# Reading a Binder Interface Round by Round: A Minibinder Against a DinB-like Domain-Containing Protein

The target is a DinB-like domain-containing protein from Paenibacillaceae.

Target sequence: MSNSNEEILNIIDTYKNYWVDYSFSDSSWNCSLSEGKATIAEIIGHLLYWDLNLISSAIPAVANNEGIVFPEFDSFNKTAYEYARSVTKDQLLDEFRNTRNDLSQLLLNSLEIIDKPTTTNGVSHCPYTGTPYSLIYIIQEFIDHDAHHKVQMDAIQSR

Starting minibinder sequence: MTEEQKKIIEKMRKIAEKLLKRARKFGNKKGEKAMKEFMKLVENGEDVPEDLIKLLKFEFGIGEDYVLRKHLVRAYEKLKKLRQ

In silico complex, binder last:
Amino acid sequence: MSNSNEEILNIIDTYKNYWVDYSFSDSSWNCSLSEGKATIAEIIGHLLYWDLNLISSAIPAVANNEGIVFPEFDSFNKTAYEYARSVTKDQLLDEFRNTRNDLSQLLLNSLEIIDKPTTTNGVSHCPYTGTPYSLIYIIQEFIDHDAHHKVQMDAIQSR
Amino acid sequence: MTEEQKKIIEKMRKIAEKLLKRARKFGNKKGEKAMKEFMKLVENGEDVPEDLIKLLKFEFGIGEDYVLRKHLVRAYEKLKKLRQ
Repeated sequence: MSNSNEEILNIIDTYKNYWVDYSFSDSSWNCSLSEGKATIAEIIGHLLYWDLNLISSAIPAVANNEGIVFPEFDSFNKTAYEYARSVTKDQLLDEFRNTRNDLSQLLLNSLEIIDKPTTTNGVSHCPYTGTPYSLIYIIQEFIDHDAHHKVQMDAIQSR
Repeated sequence: MTEEQKKIIEKMRKIAEKLLKRARKFGNKKGEKAMKEFMKLVENGEDVPEDLIKLLKFEFGIGEDYVLRKHLVRAYEKLKKLRQ
């Protein structure tokens, strides 16, 4: 998939701003859809940790002509949940918003590599769509991921 | 059934097997039951109710489960269009 510079900038802006107008109610913060599922707090911690991984690992790997190595999902997500439970709502949201802004700026400073083909865990193409991996493709998938969790949070908050 | 439809169903079967294995590993009985019903309907050529798709999205909603389920549902949507 090939993206124009305008499309790339729109994708980055969409991801940056996905949550800026979202209202996180105090009463729902520690609620989940059902017993044993993630709370809103834990979902935000999960989103924060994946943004941190993009900043600290994925983008630098591509900048160094290396493949992206994503951590094992189950253990990484467990760590993110534990962190979310260890901090206040205000602290977590501040970190999430600041990290998303930092990531957006890093992406804007990485435009020369953003659509460069790469691998994820040794794989060059998404085995389900056939799409070549690139940082910009990954951001598009992260937007879909945000949309998925927004549906979950909306459902939790409307109860 | 066309060759394209058969390829999509085989891809869906492989993804579902991975999700079923994970559901059993983590004790997700709701997810396991939902996935079995989903694939039964798909294999029979039947439309999958939206409530069942919603349940799959919630039960397989994070990490590797999310990634696999996302592509399973995308494949189903493509199959549904081809069957019309």

Every structure and every effect on binding described here is computed by a structural model; they are plausible predictions, and none has been measured.

## 1. F58Y + I62N

Both substitutions fall where the binder's third helix runs into the following loop. F58, on the helix, packs against the target's L33. I62, in the loop, packs against the target's H46 and Y81. The first substitution adds a hydroxyl group to an aromatic ring; the second replaces a greasy side chain with a polar amide.

Following F58Y + I62N, the target is predicted to be bound better than by the starting design. The pair is carried forward and becomes the parent sequence.

Y58 still packs on L33, while N62 makes only light contact with Y81 and H149. The contacts alone do not explain the gain, since the loop has given up packing. With two changes made together, neither can yet be credited.

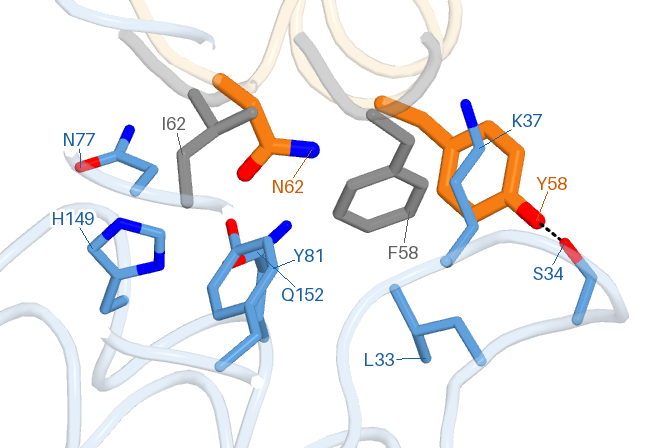
Close-up of F58Y and I62N, with the old side chains in gray, the new ones in orange and the target's L33, S34, K37, N77, Y81, H149 and Q152 in blue. Here and below, any dashes link polar atoms that lie close in one sampled model; some don't hold up in repeat predictions, and the text doesn't count them.

## 2. Y66N

Y66 sits on the binder's fourth helix. Its side chain hydrogen-bonds to the backbone of the target's H145, and its ring packs on H145 and H148. Asparagine is also polar, but it is much smaller and has no ring.

Carrying Y66N, the binder is predicted to form an interaction with the target that is far weaker than that of the parent sequence. The substitution is dropped.

The model no longer places the binder with confidence, so no contacts can be read for N66. A likely reason is that asparagine is too small to replace the tyrosine's packing against the two histidines. Because this is a single substitution, the loss belongs to position 66 alone.

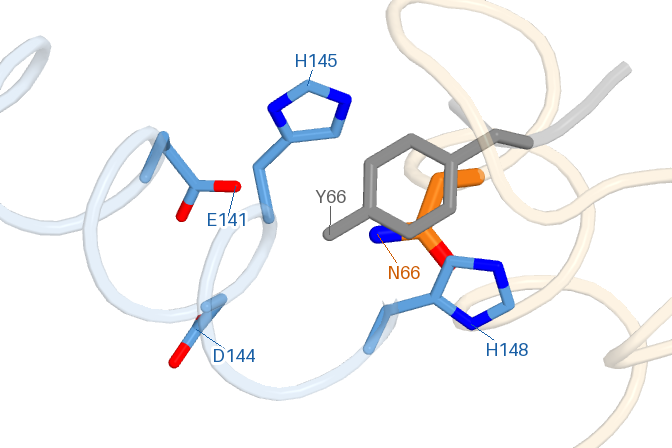
Close-up of Y66N with the target's E141, D144, H145 and H148.

## 3. Y58V + L68Q

Y58, on the third helix, packs on the target's L33. L68, on the fourth helix, packs on the target's Y128. Valine keeps position 58 hydrophobic but removes the ring; glutamine makes position 68 polar.

With Y58V + L68Q in place, the binder is predicted to underperform the parent sequence, which stays as it was.

Both contacts thin out. V58 only grazes L33 and K37, Q68 has little hold on Y128, and the binder's K11 loses its hydrogen bond to the backbone of Y128. Reduced hydrophobic packing probably contributes, but the round cannot say which substitution costs more.

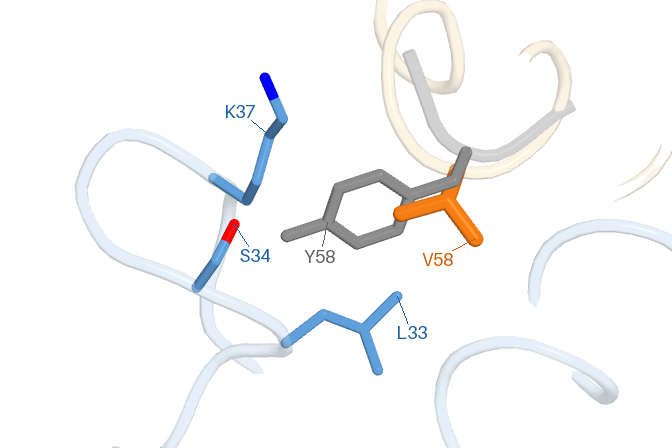
Close-up of Y58V with the target's L33, S34 and K37.

## 4. N62I

This round restores the starting residue at loop position 62 while keeping Y58. In the parent sequence, N62 touches the target's Y81 and H149 only lightly.

The predicted outcome of N62I is a loss of binding to the target, so N62 stays.

I62 again packs on H46 and Y81, yet the design fares worse. This isolates one half of round 1: with Y58 present, asparagine is favored over isoleucine at position 62. The contacts do not show why, and they carry a useful warning that more packing does not always mean a better predicted binder.

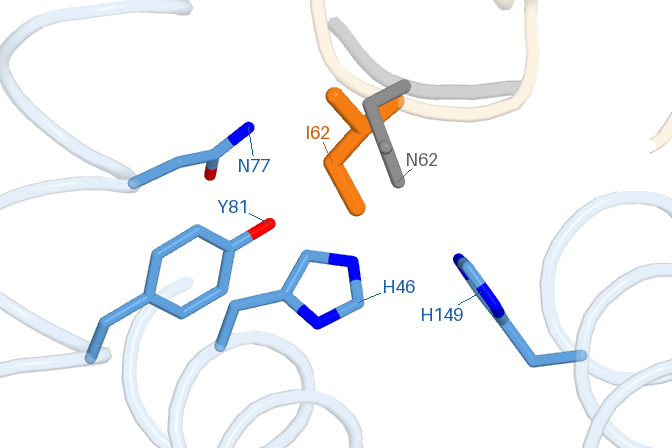
Close-up of N62I with the target's H46, N77, Y81 and H149.

## 5. G61P + R74Q

G61 is the loop residue just before N62, and its backbone hydrogen-bonds to the target's H148. R74, near the end of the fourth helix, forms salt bridges with the target's E141 and D144. Proline brings a rigid ring to the loop; glutamine removes the arginine's positive charge.

Carrying G61P + R74Q, the binder is predicted to be impaired in binding relative to the parent sequence. Neither substitution is kept.

P61 retains the backbone hydrogen bond to H148 and also packs on K37. Q74, by contrast, loses both salt bridges and only brushes T129. There are gains elsewhere: K11 packs on Y128, Y58 hydrogen-bonds to the backbone of L33, and K70 forms a salt bridge with D144. The loss of charge pairing at position 74 is a plausible cause, though the proline may also contribute.

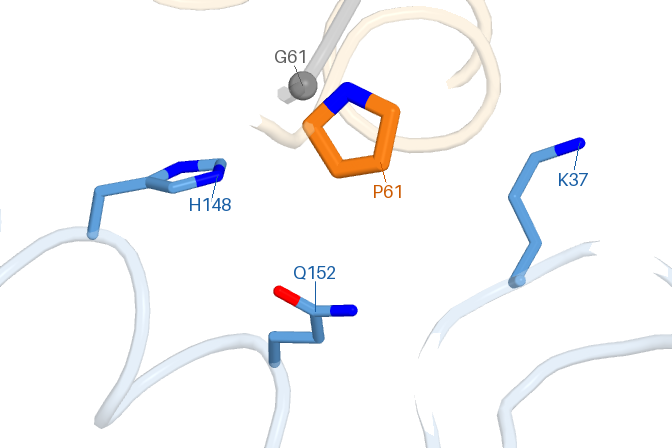
Close-up of G61P with the target's K37, H148 and Q152.

## 6. E64R + Y66M + H71N

All three positions lie on the fourth helix. E64 lightly touches the target's F73 and D74. Y66 makes the contacts with H145 and H148 described in round 2. H71 packs on the target's C126 and Y128. The set reverses a charge, swaps an aromatic residue for a flexible hydrophobic one, and replaces an imidazole ring with a small amide.

If E64R + Y66M + H71N were made, binding to the target would probably be severely compromised. The parent sequence is unchanged.

Again the model gives no trustworthy placement, so the new contacts are unknown. Methionine has no ring and cannot make tyrosine's side-chain hydrogen bond, which fits the result of round 2. Still, three changes were made at once, and the damage cannot be assigned to Y66M alone.

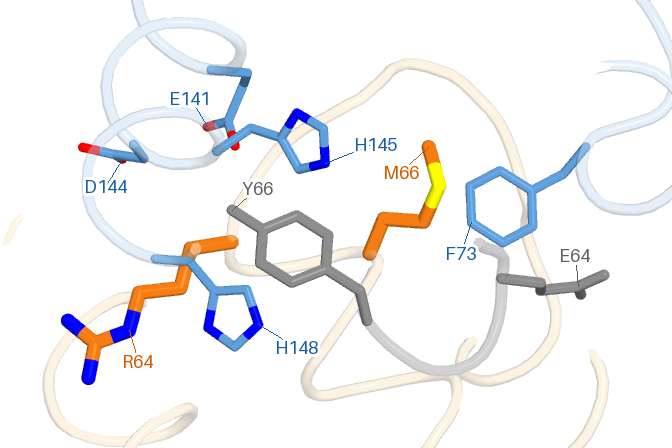
Close-up of Y66M and E64R with the target's F73, E141, D144, H145 and H148.

## 7. I15Y + H71V

I15, on the first helix, packs on the target's Y128. H71, on the fourth helix, packs on C126 and Y128. The two therefore meet the same target tyrosine from different helices. Here one gains a bulky ring and the other loses its ring.

Following I15Y + H71V, the target is predicted to be bound worse than by the parent sequence, which is retained.

Y15 finds no steady partner on the target, and V71 packs on P127 instead. The disturbance spreads: K11 loses its hydrogen bond to the backbone of Y128, R69 loses its hydrogen bond to H148, and R74 gives up its salt bridge with E141 while packing on Y128. The larger Y15 may fit poorly in the space isoleucine occupied, but the two substitutions are not separated.

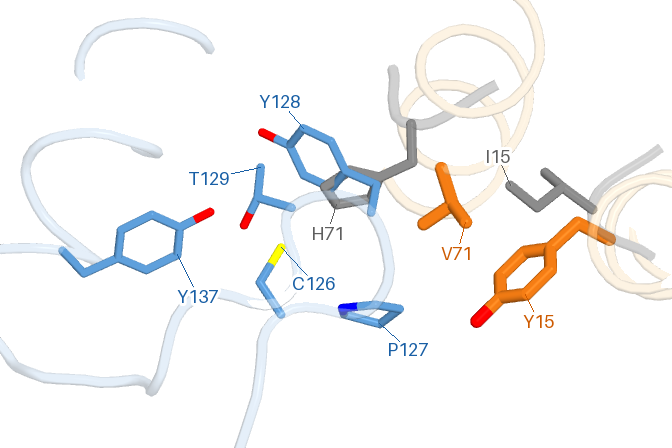
Close-up of H71V and I15Y with the target's C126, P127, Y128, T129 and Y137.

## 8. L55E + G61D

L55, on the third helix, has no steady contact with the target. G61, in the loop, offers its backbone hydrogen bond to H148 but has no side chain to reach further. Both substitutions introduce negative charge.

Carrying L55E + G61D, the binder is predicted to form an interaction with the target that is stronger than that of the parent sequence. Both changes are carried forward.

E55 still has no steady contact. D61 keeps the backbone hydrogen bond to H148, forms a salt bridge with K37, packs on it, and hydrogen-bonds to Q152. Y58 gains a backbone hydrogen bond to K37, while E59 loses its salt bridge with that lysine. The new pairing of opposite charges at D61 is the likeliest source of the gain, although L55E was not tested separately.

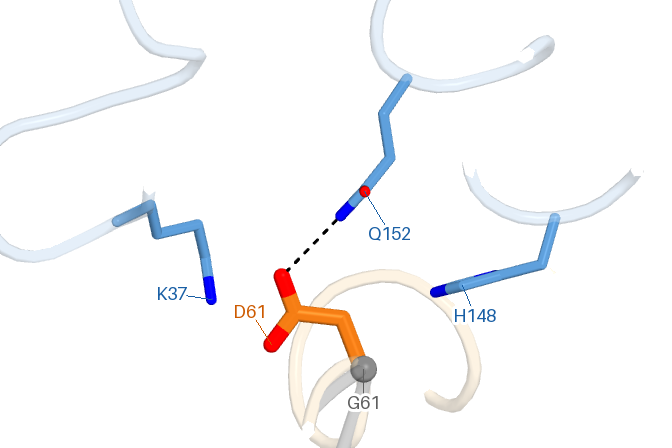
Close-up of G61D with the target's K37, H148 and Q152.

## 9. D61W + R69Q + K70R

D61 now holds the contacts just described. R69, on the fourth helix, hydrogen-bonds to the target's H148, and K70 beside it forms a salt bridge with E141. The set replaces a small acid with a large aromatic residue, removes a positive charge at 69, and keeps the charge at 70.

With D61W + R69Q + K70R, the binder is predicted to fall far short of the parent sequence. None of the three is kept.

W61 packs on K37 and A38 and keeps the backbone hydrogen bond to H148, but the salt bridge and the bond to Q152 are gone. Q69 has no steady contact. R70 does well by its contacts, pairing with both E141 and D144. The lost polar and charged contacts at 61 and 69 probably outweigh that, in proportions this round cannot reveal.

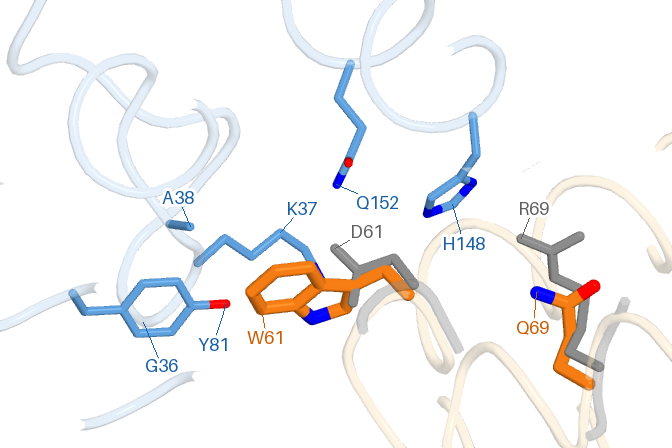
Close-up of D61W and R69Q with the target's G36, K37, A38, Y81, H148 and Q152.

## 10. R22E + E59Y + D61M

R22, on the first helix, forms a salt bridge with the target's D74. E59, on the third helix, lightly touches K37, while D61 binds K37, H148 and Q152. The set reverses the charge at 22 and removes negative charge at 59 and 61.

The predicted outcome of R22E + E59Y + D61M is a large loss of binding to the target. The parent sequence stands.

No reliable placement emerges, so the new contacts cannot be described. The charges offer a likely reason: E22 would face an acidic D74, and K37 would lose its acidic partner at 61. How the damage divides among the three remains open.

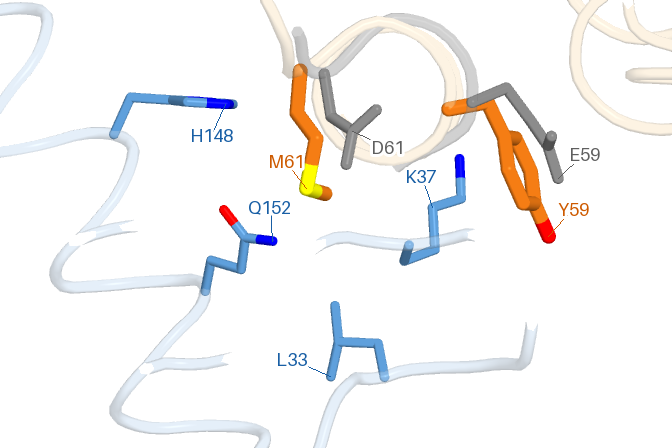
Close-up of D61M and E59Y with the target's L33, K37, H148 and Q152.

## 11. N62V

Position 62 returns, now beside D61. In this parent sequence, N62 hydrogen-bonds to the target's N77 and Y81. Valine is hydrophobic like isoleucine, but one carbon smaller, and its side chain cannot hydrogen-bond.

Carrying N62V, the binder is predicted to be improved in binding relative to the parent sequence. V62 is carried forward.

On contacts alone this is surprising. V62 only skims Y81 and H149, the asparagine's hydrogen bonds disappear, and K18 loses one to Y128. The contacts do not explain the gain. The single substitution does show that asparagine's hydrogen bonds are not essential here.

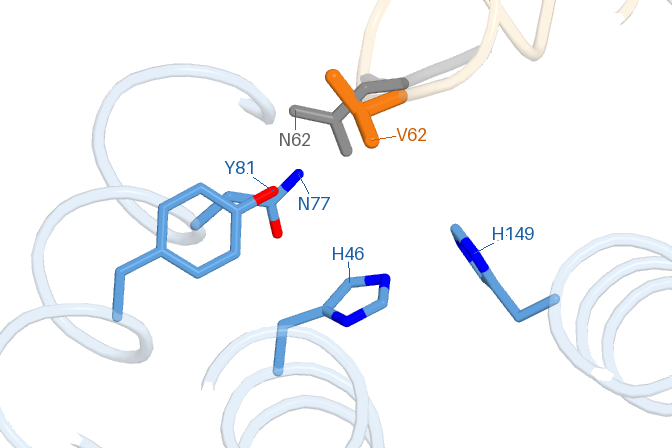
Close-up of N62V with the target's H46, N77, Y81 and H149.

## 12. K6R + K54S + Y58M

K6, on the first helix, and K54, on the third, have no steady contact with the target. Y58 is busier: it packs on L33 and K37, hydrogen-bonds to S34, and makes a backbone hydrogen bond to K37. Methionine is flexible and hydrophobic, with neither ring nor hydroxyl.

If K6R + K54S + Y58M were made, binding to the target would probably be improved. All three substitutions join the parent sequence.

R6 and S54 remain without steady contacts. M58 packs on L33 and Q152, giving up the tyrosine's hydrogen bonds, and K11 loses its bond to the backbone of Y128. Methionine's hydrophobic reach may suit this spot, but the set was not split, so its share of the gain is uncertain.

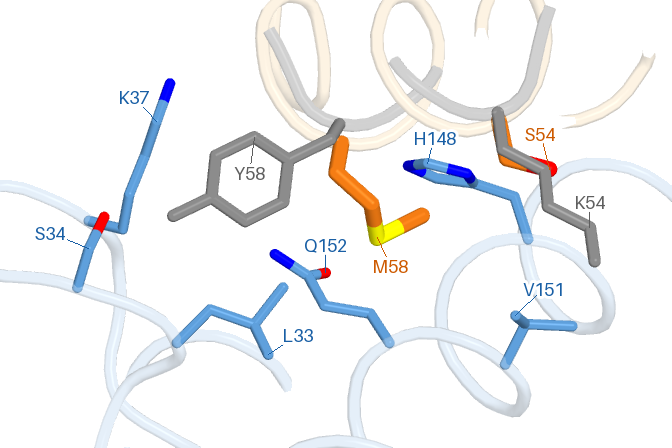
Close-up of Y58M and K54S with the target's L33, S34, K37, H148, V151 and Q152.

## 13. F26K + A75F

F26, on the first helix, and A75, near the end of the fourth, both lack steady target contacts. One substitution trades a ring for a charge; the other adds a ring.

Following F26K + A75F, the target is predicted to be bound about as well as by the parent sequence, which is kept.

K26 makes no steady contact, whereas F75 packs on Y128. That added aromatic packing brings no visible benefit in this combination.

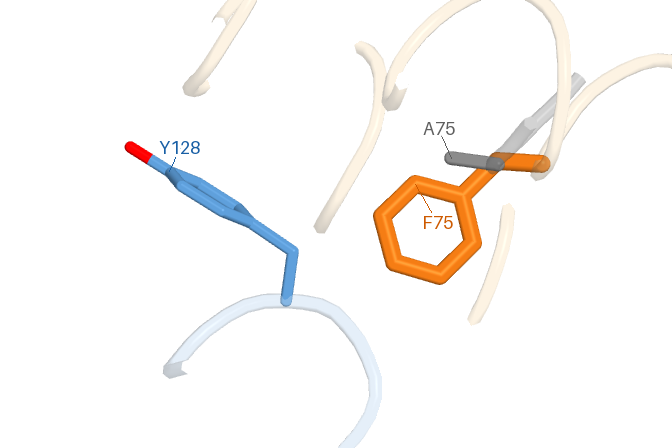
Close-up of A75F with the target's Y128.

## 14. L41K + A75F

A75F appears again, now with L41K on the second helix. L41 has no steady contact with the target, and neither does A75.

Carrying L41K + A75F, the binder is predicted to form an interaction with the target that roughly matches that of the parent sequence. Neither change is adopted.

K41 remains without a steady contact, and F75 packs on Y128 as before. The two effects could be small, or could offset each other; this pair cannot tell.

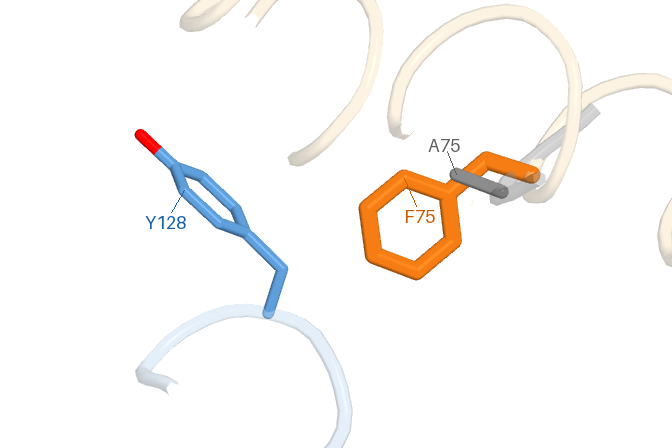
Close-up of A75F with the target's Y128.

## 15. A75F

Here A75F stands alone, replacing a small side chain that has no steady target contact with a large aromatic one.

With A75F alone, the binder is predicted to perform about the same as the parent sequence, which remains in place.

F75 packs on Y128, yet the prediction hardly moves. This clarifies the two previous rounds: A75F is close to neutral by itself, so F26K and L41K appear to add little either way.

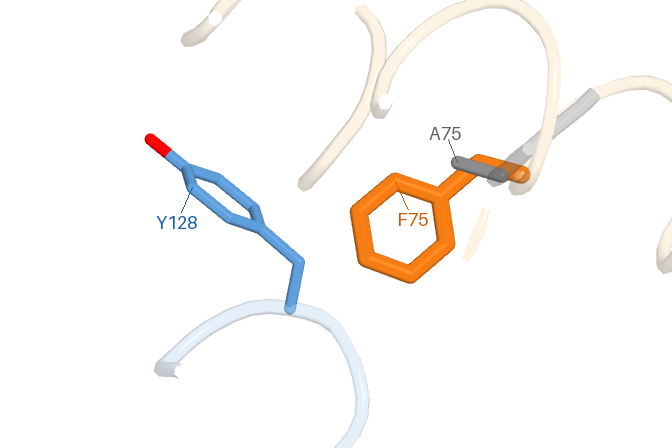
Close-up of A75F with the target's Y128.

## The best design and what this target wants

The best design is the parent sequence from round 12, predicted to bind far better than the starting design. It carries K6R, K54S, L55E, F58M, G61D and I62V.

Final sequence: MTEEQRKIIEKMRKIAEKLLKRARKFGNKKGEKAMKEFMKLVENGEDVPEDLISELKMEFDVGEDYVLRKHLVRAYEKLKKLRQ

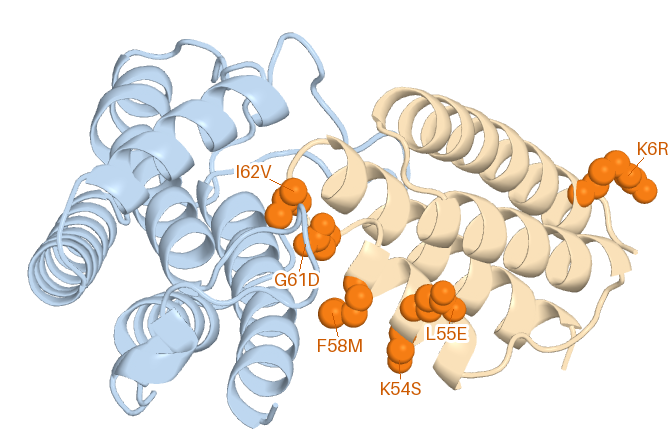
The whole final complex, with the target in pale blue, the binder in pale orange and the side chains that differ from the start shown as orange spheres.

The predictions favor a binder that matches this target's charges and keeps a well-placed aromatic residue at its center. That residue is Y66, which packs on H145 and H148 and hydrogen-bonds to the backbone of H145. Asparagine there is costly by itself, and methionine appears in another set that fails badly, so tyrosine is best left alone.

Around the target's K37, the predictions favor acid. D61 pairs with K37 and also reaches Q152. Proline, tryptophan and methionine at 61 all appear in losing sets, though always with other changes. The backbone hydrogen bond to H148 survives with glycine, proline, aspartate and tryptophan alike, so it does not distinguish them.

Facing the target's acidic residues, the binder needs positive charge: R22 opposite D74, and K70 and R74 opposite E141 and D144. R69 adds a hydrogen bond to H148. Sets that reverse the charge at 22 or remove it at 69 or 74 are all predicted to lose binding, while lysine against arginine at 70 remains unresolved.

Hydrophobic contacts complete the interface. Position 58 appears to favor methionine, and valine there belonged to a losing pair. I15 and H71 pack on Y128, and the sets that alter them do worse. At position 62, asparagine is favored over isoleucine and, once D61 is present, valine over asparagine, for reasons the contacts do not reveal.

What to avoid, then, is trading a charged partner for bulk, or shrinking Y66. Nor should a new contact be taken as a gain in itself: F75 finds Y128 and changes almost nothing.